The target is COMM domain-containing protein 1 (COMMD1) of placental mammals, a protein involved in copper balance and endosomal trafficking. The binding site lies toward its C-terminus, where a small β-sheet meets a long helix. The binder is a 64-residue miniprotein with one strand and three helices.

Target sequence: MAAGELEGGKTLSGLLNALAQDTFHGYPGITEELLRSQLYPEVPPEEFRPFLAKMRGILKSIASADMDFNQLEAFLTAQTKKQGGITSDQAAVISKFWKSHKTKIRESLMNQSRWNSGLRGLSWRVDGKSQSRHSAQIHTPVAIIELELGKYGQESEFLCLEFDEVKVNQILKTLSEVEESISTLISQPN

Starting binder sequence: RKRKYIYMSEDYAELLLLLVIIGLRYGKNEDAMEAAKKLIYKQVKDDPEIAEFIYDTYFSAASR

In silico complex, binder last:
Amino acid sequence: MAAGELEGGKTLSGLLNALAQDTFHGYPGITEELLRSQLYPEVPPEEFRPFLAKMRGILKSIASADMDFNQLEAFLTAQTKKQGGITSDQAAVISKFWKSHKTKIRESLMNQSRWNSGLRGLSWRVDGKSQSRHSAQIHTPVAIIELELGKYGQESEFLCLEFDEVKVNQILKTLSEVEESISTLISQPN
Amino acid sequence: RKRKYIYMSEDYAELLLLLVIIGLRYGKNEDAMEAAKKLIYKQVKDDPEIAEFIYDTYFSAASR
Repeated sequence: MAAGELEGGKTLSGLLNALAQDTFHGYPGITEELLRSQLYPEVPPEEFRPFLAKMRGILKSIASADMDFNQLEAFLTAQTKKQGGITSDQAAVISKFWKSHKTKIRESLMNQSRWNSGLRGLSWRVDGKSQSRHSAQIHTPVAIIELELGKYGQESEFLCLEFDEVKVNQILKTLSEVEESISTLISQPN
Repeated sequence: RKRKYIYMSEDYAELLLLLVIIGLRYGKNEDAMEAAKKLIYKQVKDDPEIAEFIYDTYFSAASR
């Protein structure tokens, strides 16, 4: 529909970078509406959504197959010939983006795989913990968390944690501070 | 045969939980994890070297 607005190469490069940050590098706060409002404000959400999904799918396909240059060119050429595919200008932008970002993206995928072998499981529940004060019963909610942890080549070890509401709130506050620091530290390279 | 449970101080168990939660979202990004470690380790009163050892034991591929 707004095909001319979707064909800007400079804007597409920005979109691809933000998609990689969100999809591969785990940057927080990158939403569809943020991307639309910042990069494609003239495109209505119902037109932007399938475009975003298409670009994300293309990046995921390229990354999961770990395409070399020949595979990449063949794949992108096929995408330009599909009904509802991409233009040749878009293919060129995607090709340039992948060539300059593939090493970092590959590194992130490898780190995720290594991370998954160290954390093999997590479960949690909320229980009521009974307490007595004089002759009255008090039921305080507690979070029970169990981690299944792995070391290379070893059987799992389990850690069980219990947190009251005060501690849970402290953990949430610390996580918010960490997320802000991560955003500050790694948003600058773009 | 049964589950092998480990035990650590509540401060180190909390540290490990924070790293797990952050790792679930940012574990694929070493720069993000390094930033997270710096903030989280500042809160440990006992020994930041032990905190780093716990992280390296479970989550760092580069340690060995």

All structures here are computed, and each effect we describe rests on how a prediction model rates the interface, with nothing measured. Each design changes the template, meaning the best binder so far, and is compared with it. Residues numbered above 64 always belong to the target.

At the start, the binder's strand pairs with the target strand at F158. Binder helix 1 lies across target residues such as L119, L147 and L175, helix 2 runs beside the target's long helix, and helix 3 sits near G118.

We begin with L39->I, in binder helix 2. The complex is predicted to be tighter than with the starting binder. Leucine touches target V178, while isoleucine keeps that contact and also reaches E177; binder Y26 settles against E179 too. The two side chains are the same size, so the gain probably comes from shape, with isoleucine branching closer to the backbone. This design becomes the template.

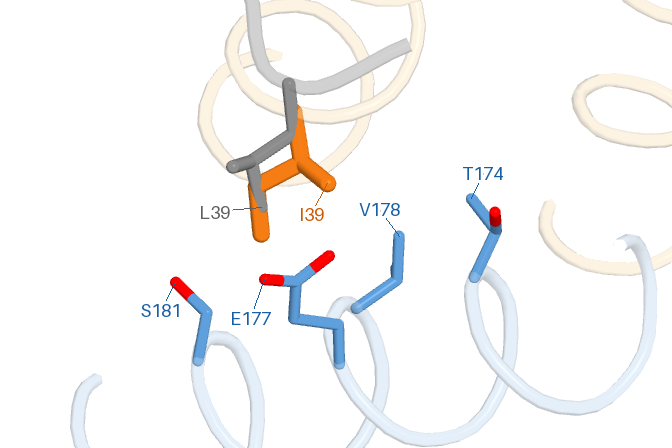
Binder L39->I near target T174, E177, V178 and S181, with the old side chain gray, the new one orange and target residues blue. Dashes in these pictures mark polar contacts in a single prediction; the text follows the consensus of the predictions, so the two can differ.

Next we check M33->E, also in helix 2, and in silico it looks like a wash. Neither the template's methionine nor the glutamate holds a consistent contact with the target, which may be why the added charge is tolerated. The binder repositions, trading some contacts for others, and the template stays.

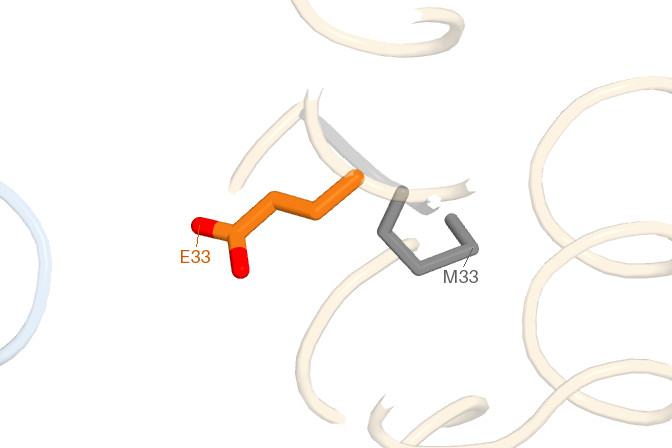
Binder M33->E, with the old binder laid onto the new pose and no target residue close enough to draw.

With K4->N in the binder's strand, predicted binding holds steady. Lysine lies along target E157 and forms a salt bridge with it. Asparagine gives up both interactions but keeps the backbone hydrogen bond to F158. This suggests that strand pairing matters more here than the side chain does. The template keeps K4.

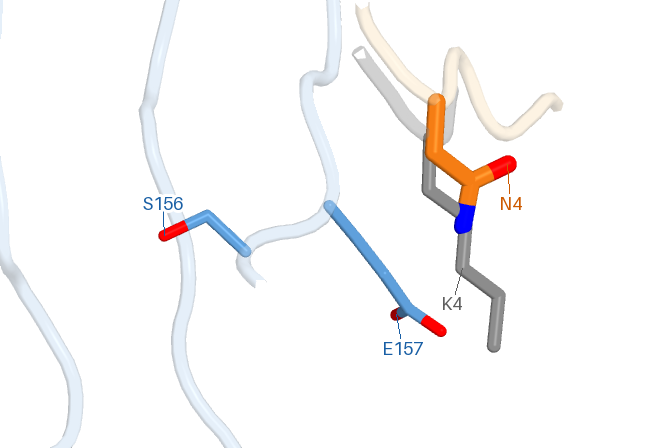
Binder K4->N beside target S156 and E157.

Together, I21->V, E30->D and F59->N likely disfavor complex formation. Valine at 21 still reaches target L175, and aspartate at 30 no longer sits near the like-charged E107. Asparagine at 59, however, loses the phenylalanine's contacts with W115, G118 and L119, and the binder moves. Removing that aromatic ring is a plausible cause, though the three changes cannot be separated. None is kept.

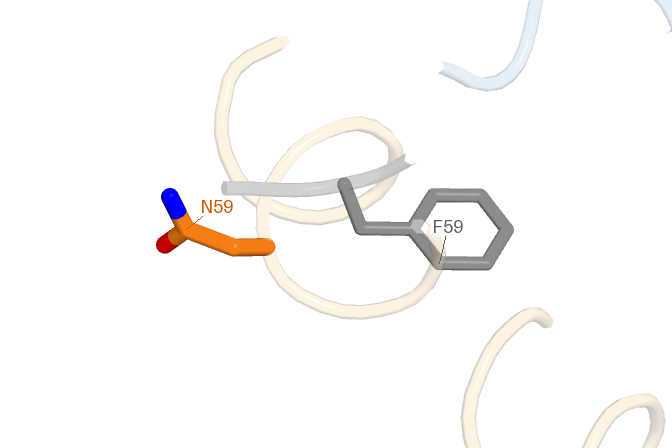
Binder F59->N, with the old binder laid onto the new pose and no target residue within drawing range.

When the binder bears L18->R, E30->V and A35->V, the complex is likely far looser than with the template. The model cannot place this binder reliably, so we can reason only from the old contacts. L18 rests against target T174 and L175, a largely nonpolar surface ill suited to arginine's charge. Valine at 35, close to S181 and L185, or at 30 may add to the trouble. The template stands.

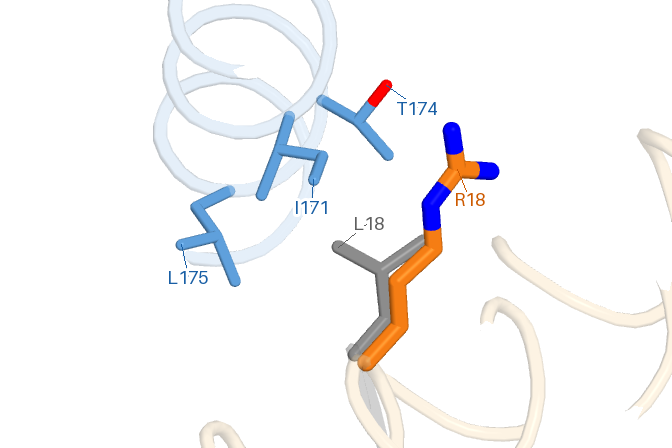
Binder L18->R near target I171, T174 and L175, with the variant laid onto the earlier design's pose.

The combination L18->I, R25->K and T57->I looks like an upgrade in silico. In helix 1, isoleucine at 18 retains target T174 and L175, and lysine at 25 retains the salt bridge to E179. The larger difference is in helix 3, where threonine at 57 touches K151 but isoleucine lies against S117, G118 and L149. As the binder resettles, its F53 also meets S117. Better nonpolar cover of this patch could explain the gain, although no change is isolated. All three enter the template.

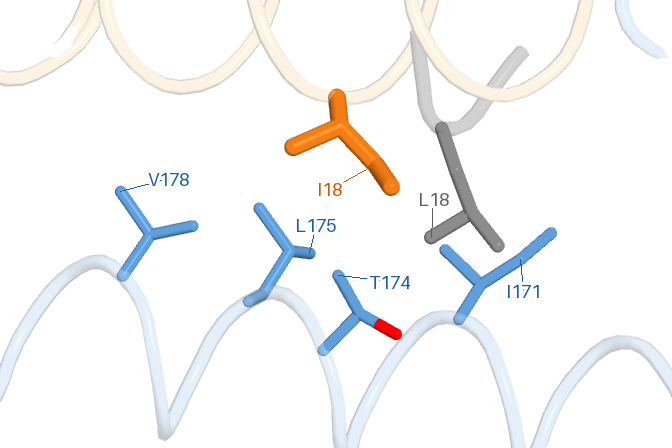
Binder L18->I among target I171, T174, L175 and V178.

For E14->K, K37->L and D56->E, the computed verdict is much worse binding. E14 in helix 1 forms a salt bridge with target K167. Lysine puts a like charge there and instead contacts F163, I171 and Q170. Glutamate at 56 loses the aspartate's hydrogen bond to N116, while position 37 has no lasting contact with either residue. The charge reversal is an obvious suspect, but the other changes may contribute. We keep the template.

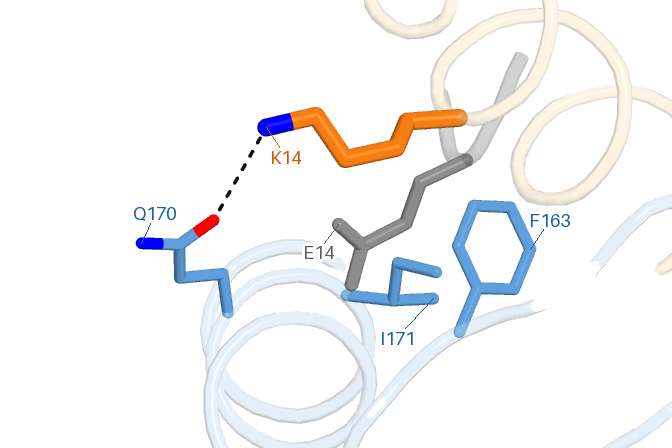
Binder E14->K near target F163, Q170 and I171, with the old binder laid onto the new pose.

A13->S, I18->Y and A32->V together likely weaken the complex. Serine at 13 stays against target L161, bringing a hydroxyl to a hydrophobic neighbor. Tyrosine at 18 extends to I171, and valine at 32 to I186. Yet the binder shifts, M8 leaves L159, I22 leaves L175, and Y26 loses its hydrogen bond to E179. Larger side chains may thus gain contacts locally while disturbing the fit elsewhere. These changes are dropped.

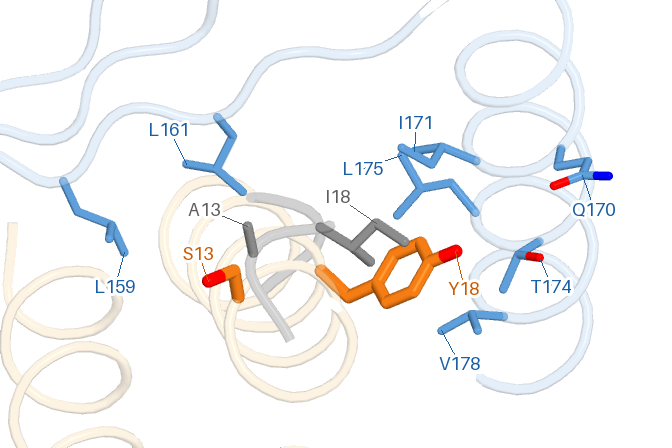
Binder I18->Y and A13->S near target L159, L161, I171, T174 and L175.

With K37->Y alone, in helix 2, the complex is expected to be looser than with the template. Neither residue keeps a regular hold on the target, so direct contacts do not explain the result. The binder does move, parting A32 from target I182 and D56 from N116. K37 stays, and this result cautions against blaming the earlier three-change loss entirely on E14->K, since that design also replaced K37.

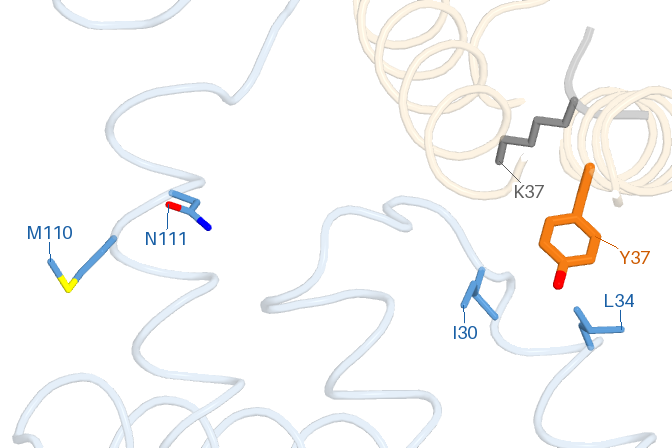
Binder K37->Y with target I30, L34, M110 and N111.

We then check R3->V, I21->T and E52->Q, which the model reads as a downgrade. Valine at 3 still touches target F158 but cannot form arginine's salt bridge with E146. Threonine at 21 remains against L175, now with a polar group facing that leucine, and position 52 loses only a glancing contact with N116. The lost charge pair and the added polarity are both reasonable explanations. The template is unchanged.

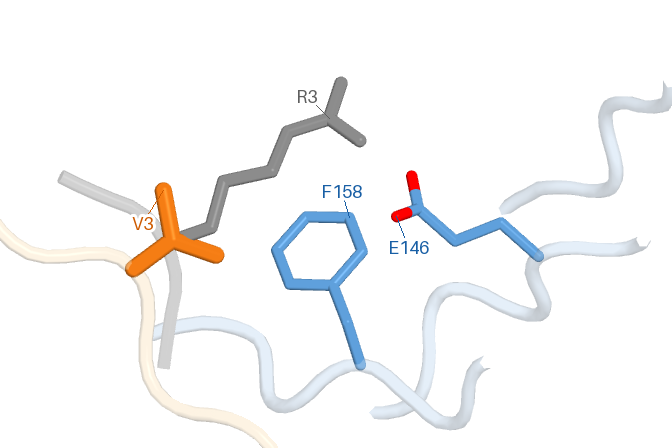
Binder R3->V beside target E146 and F158.

For L19->F in helix 1, predicted binding improves. Leucine has no persistent target contact, whereas the longer phenylalanine reaches V178. Binder I18 now meets V178 as well, and A35 settles against I182 and L185, while I39 gives up V178 and Y26 and A32 give up I182. The ring seems to reorganize the nonpolar packing along the target helix to net advantage. F19 joins the template.

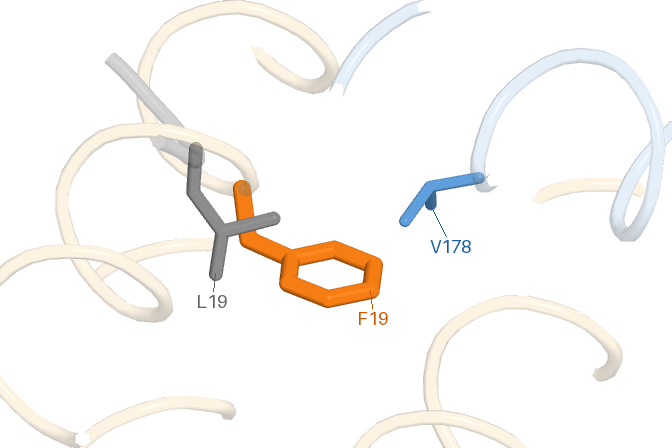
Binder L19->F next to target V178.

The set I21->R, Y26->I and E34->R likely disfavors complex formation strongly, and the model finds no dependable arrangement for the pair. In the template, I21 touches target L175, Y26 hydrogen-bonds to E179, and E34 has no regular partner. Arginine would bring charge to a hydrophobic contact, and isoleucine cannot make the tyrosine's hydrogen bond. Either could be responsible, and we discard the set.

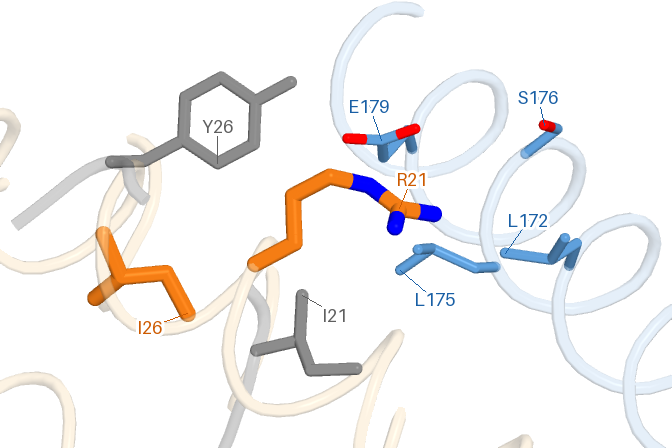
Binder I21->R and Y26->I near target L172, L175, S176 and E179, with the variant laid onto the earlier design's pose.

A binder bearing I18->L, Y55->F and D56->H is predicted to form a looser complex than the template does. Returning to leucine at 18 loses target V178. In helix 3, F55 and H56 both reach M110, and H56 also leans on W115 and hydrogen-bonds to its backbone. Meanwhile binder L24 leaves L119, and F53 leaves S117 and L149. The new contacts apparently fail to repay those losses, so the template remains.

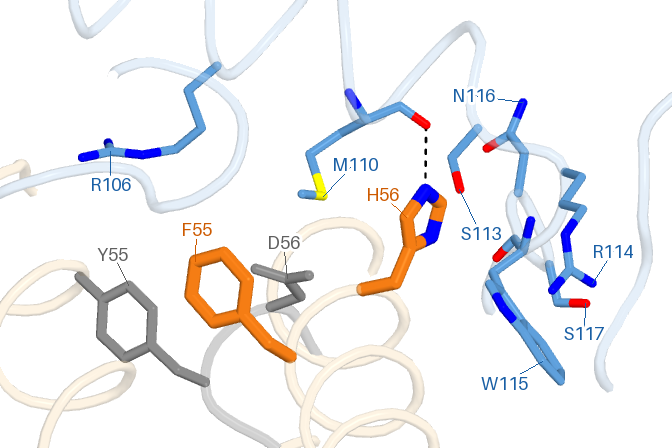
Binder D56->H and Y55->F near target M110, W115, N116 and S117.

Checked in silico, R3->S, E52->I and A61->K look like a major downgrade, with no trustworthy placement of the binder. Serine cannot replace the salt bridge from R3 to target E146, and lysine brings bulk and charge where A61 just grazes L119. E52 has no stable contact to lose. Both designs that replace R3 fare worse, but both also alter position 52, so the evidence is only suggestive. Nothing carries forward.

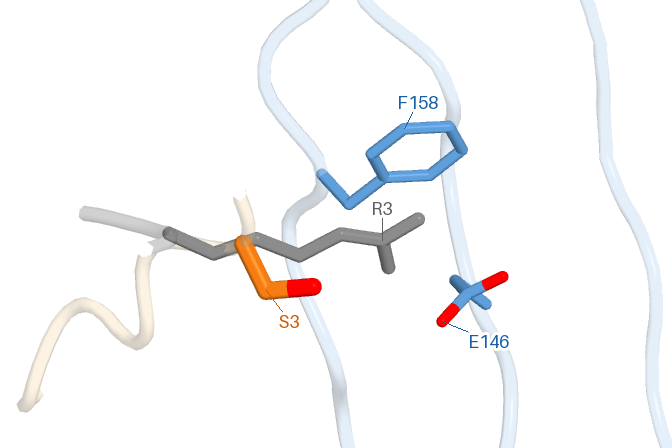
Binder R3->S beside target E146 and F158.

With S60->P, late in helix 3, modelled binding worsens sharply. Serine sits against target G118 and hydrogen-bonds to the backbone of L119. Proline only brushes R114, S117 and G118, and the binder shifts so that F53 and I57 both leave S117. Proline has neither a hydroxyl nor a backbone NH, so it probably costs the hydrogen bond and distorts the helix as well. S60 is retained.

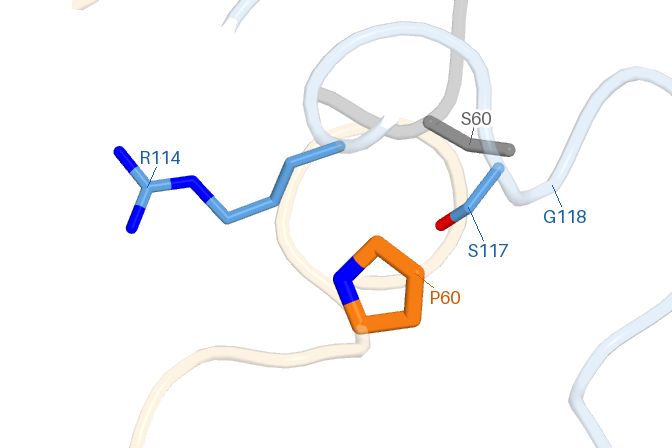
Binder S60->P near target R114, S117 and G118, with the old binder laid onto the new pose.

K4->P, L16->I and A35->L are together predicted to disfavor the complex heavily. Proline at 4 keeps a backbone hydrogen bond to target F158 but loses E157. Since asparagine loses E157 without evident cost, any harm here more likely comes from proline's constrained backbone. Position 16 trades L147 for L159. Leucine at 35 adds S181 to its neighbors but may crowd the target helix, as binder I18 loses V178. We stay with the template.

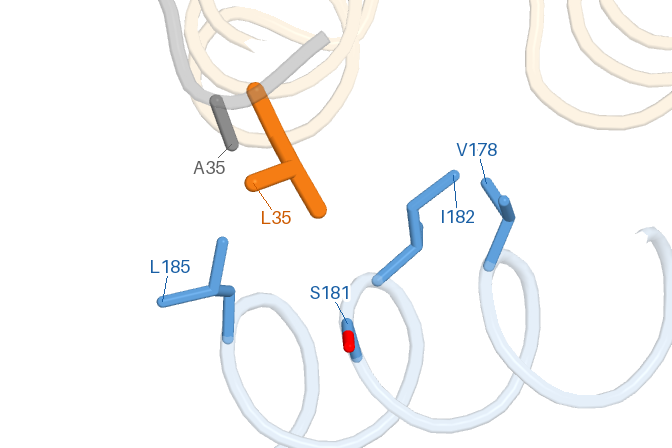
Binder A35->L against target V178, S181, I182 and L185.

With K25->R in helix 1, the complex is likely no different from that of the template. Both residues form the salt bridge to target E179, although binder E14 slips off I171. Either positive side chain appears to serve, which hints that the earlier gain owes more to I18 or I57 than to K25. The template keeps lysine.

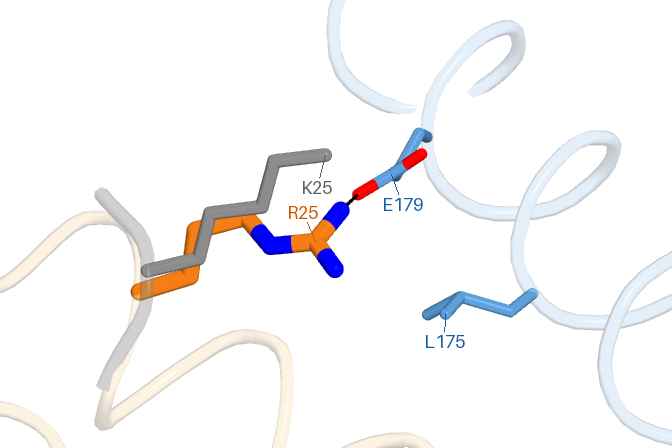
Binder K25->R near target L175 and E179.

We check the neighboring change Y26->H, and the prediction is roughly a tie. Histidine preserves the hydrogen bond to target E179. It lacks tyrosine's close packing against that residue, but binder I22 now makes such a contact. A smaller ring that can still hydrogen-bond seems sufficient, and the template keeps Y26.

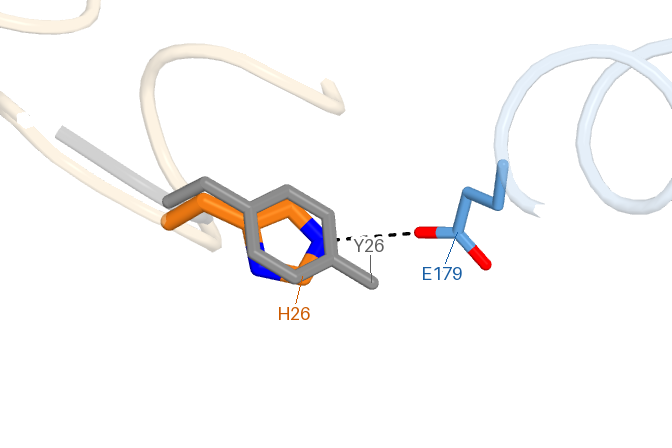
Binder Y26->H beside target E179.

The best design overall is the template established by L19->F, which carries L18->I, L19->F, R25->K, L39->I and T57->I. Its interface is modelled with confidence, and it is predicted to bind far better than the starting binder.

Final binder sequence: RKRKYIYMSEDYAELLLIFVIIGLKYGKNEDAMEAAKKIIYKQVKDDPEIAEFIYDIYFSAASR

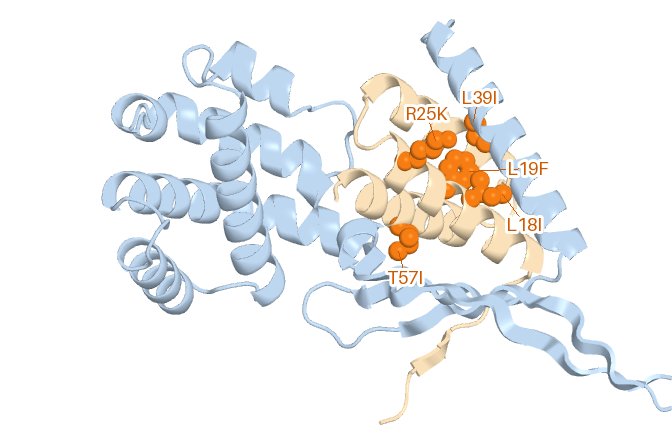
The whole final complex, with the target pale blue, the binder pale orange and the side chains that differ from the start as orange spheres.

For this target, the predictions favor a well-fitted hydrophobic face on binder helix 1. I18, F19, I21 and I22 cover the target helix around L175 and V178, while L16, L17, V20 and L24 cover the sheet at L119, I145, L147 and F163. Helix 2 extends the cover to I182 and L185 with a small A35 and a branched I39. Helix 3 lays nonpolar F53 and I57 over S117 and L149, and S60 hydrogen-bonds to the L119 backbone. The clearest single-change gains come from isoleucine at 39 and phenylalanine at 19.

Around that core, the predictions favor backbone pairing with target F158, a positive residue at binder position 3 for E146, and a negative one at 14 for K167, though these two charges are never tested alone. Target E179 accepts lysine or arginine at 25, and tyrosine or histidine at 26. Positions 4 and 33 show some latitude.

The predictions argue against proline at 60 and tyrosine at 37. Less certainly, because these come only in combination, they also argue against proline in the strand, charged or polar residues at 18 and 21, and larger side chains at 35.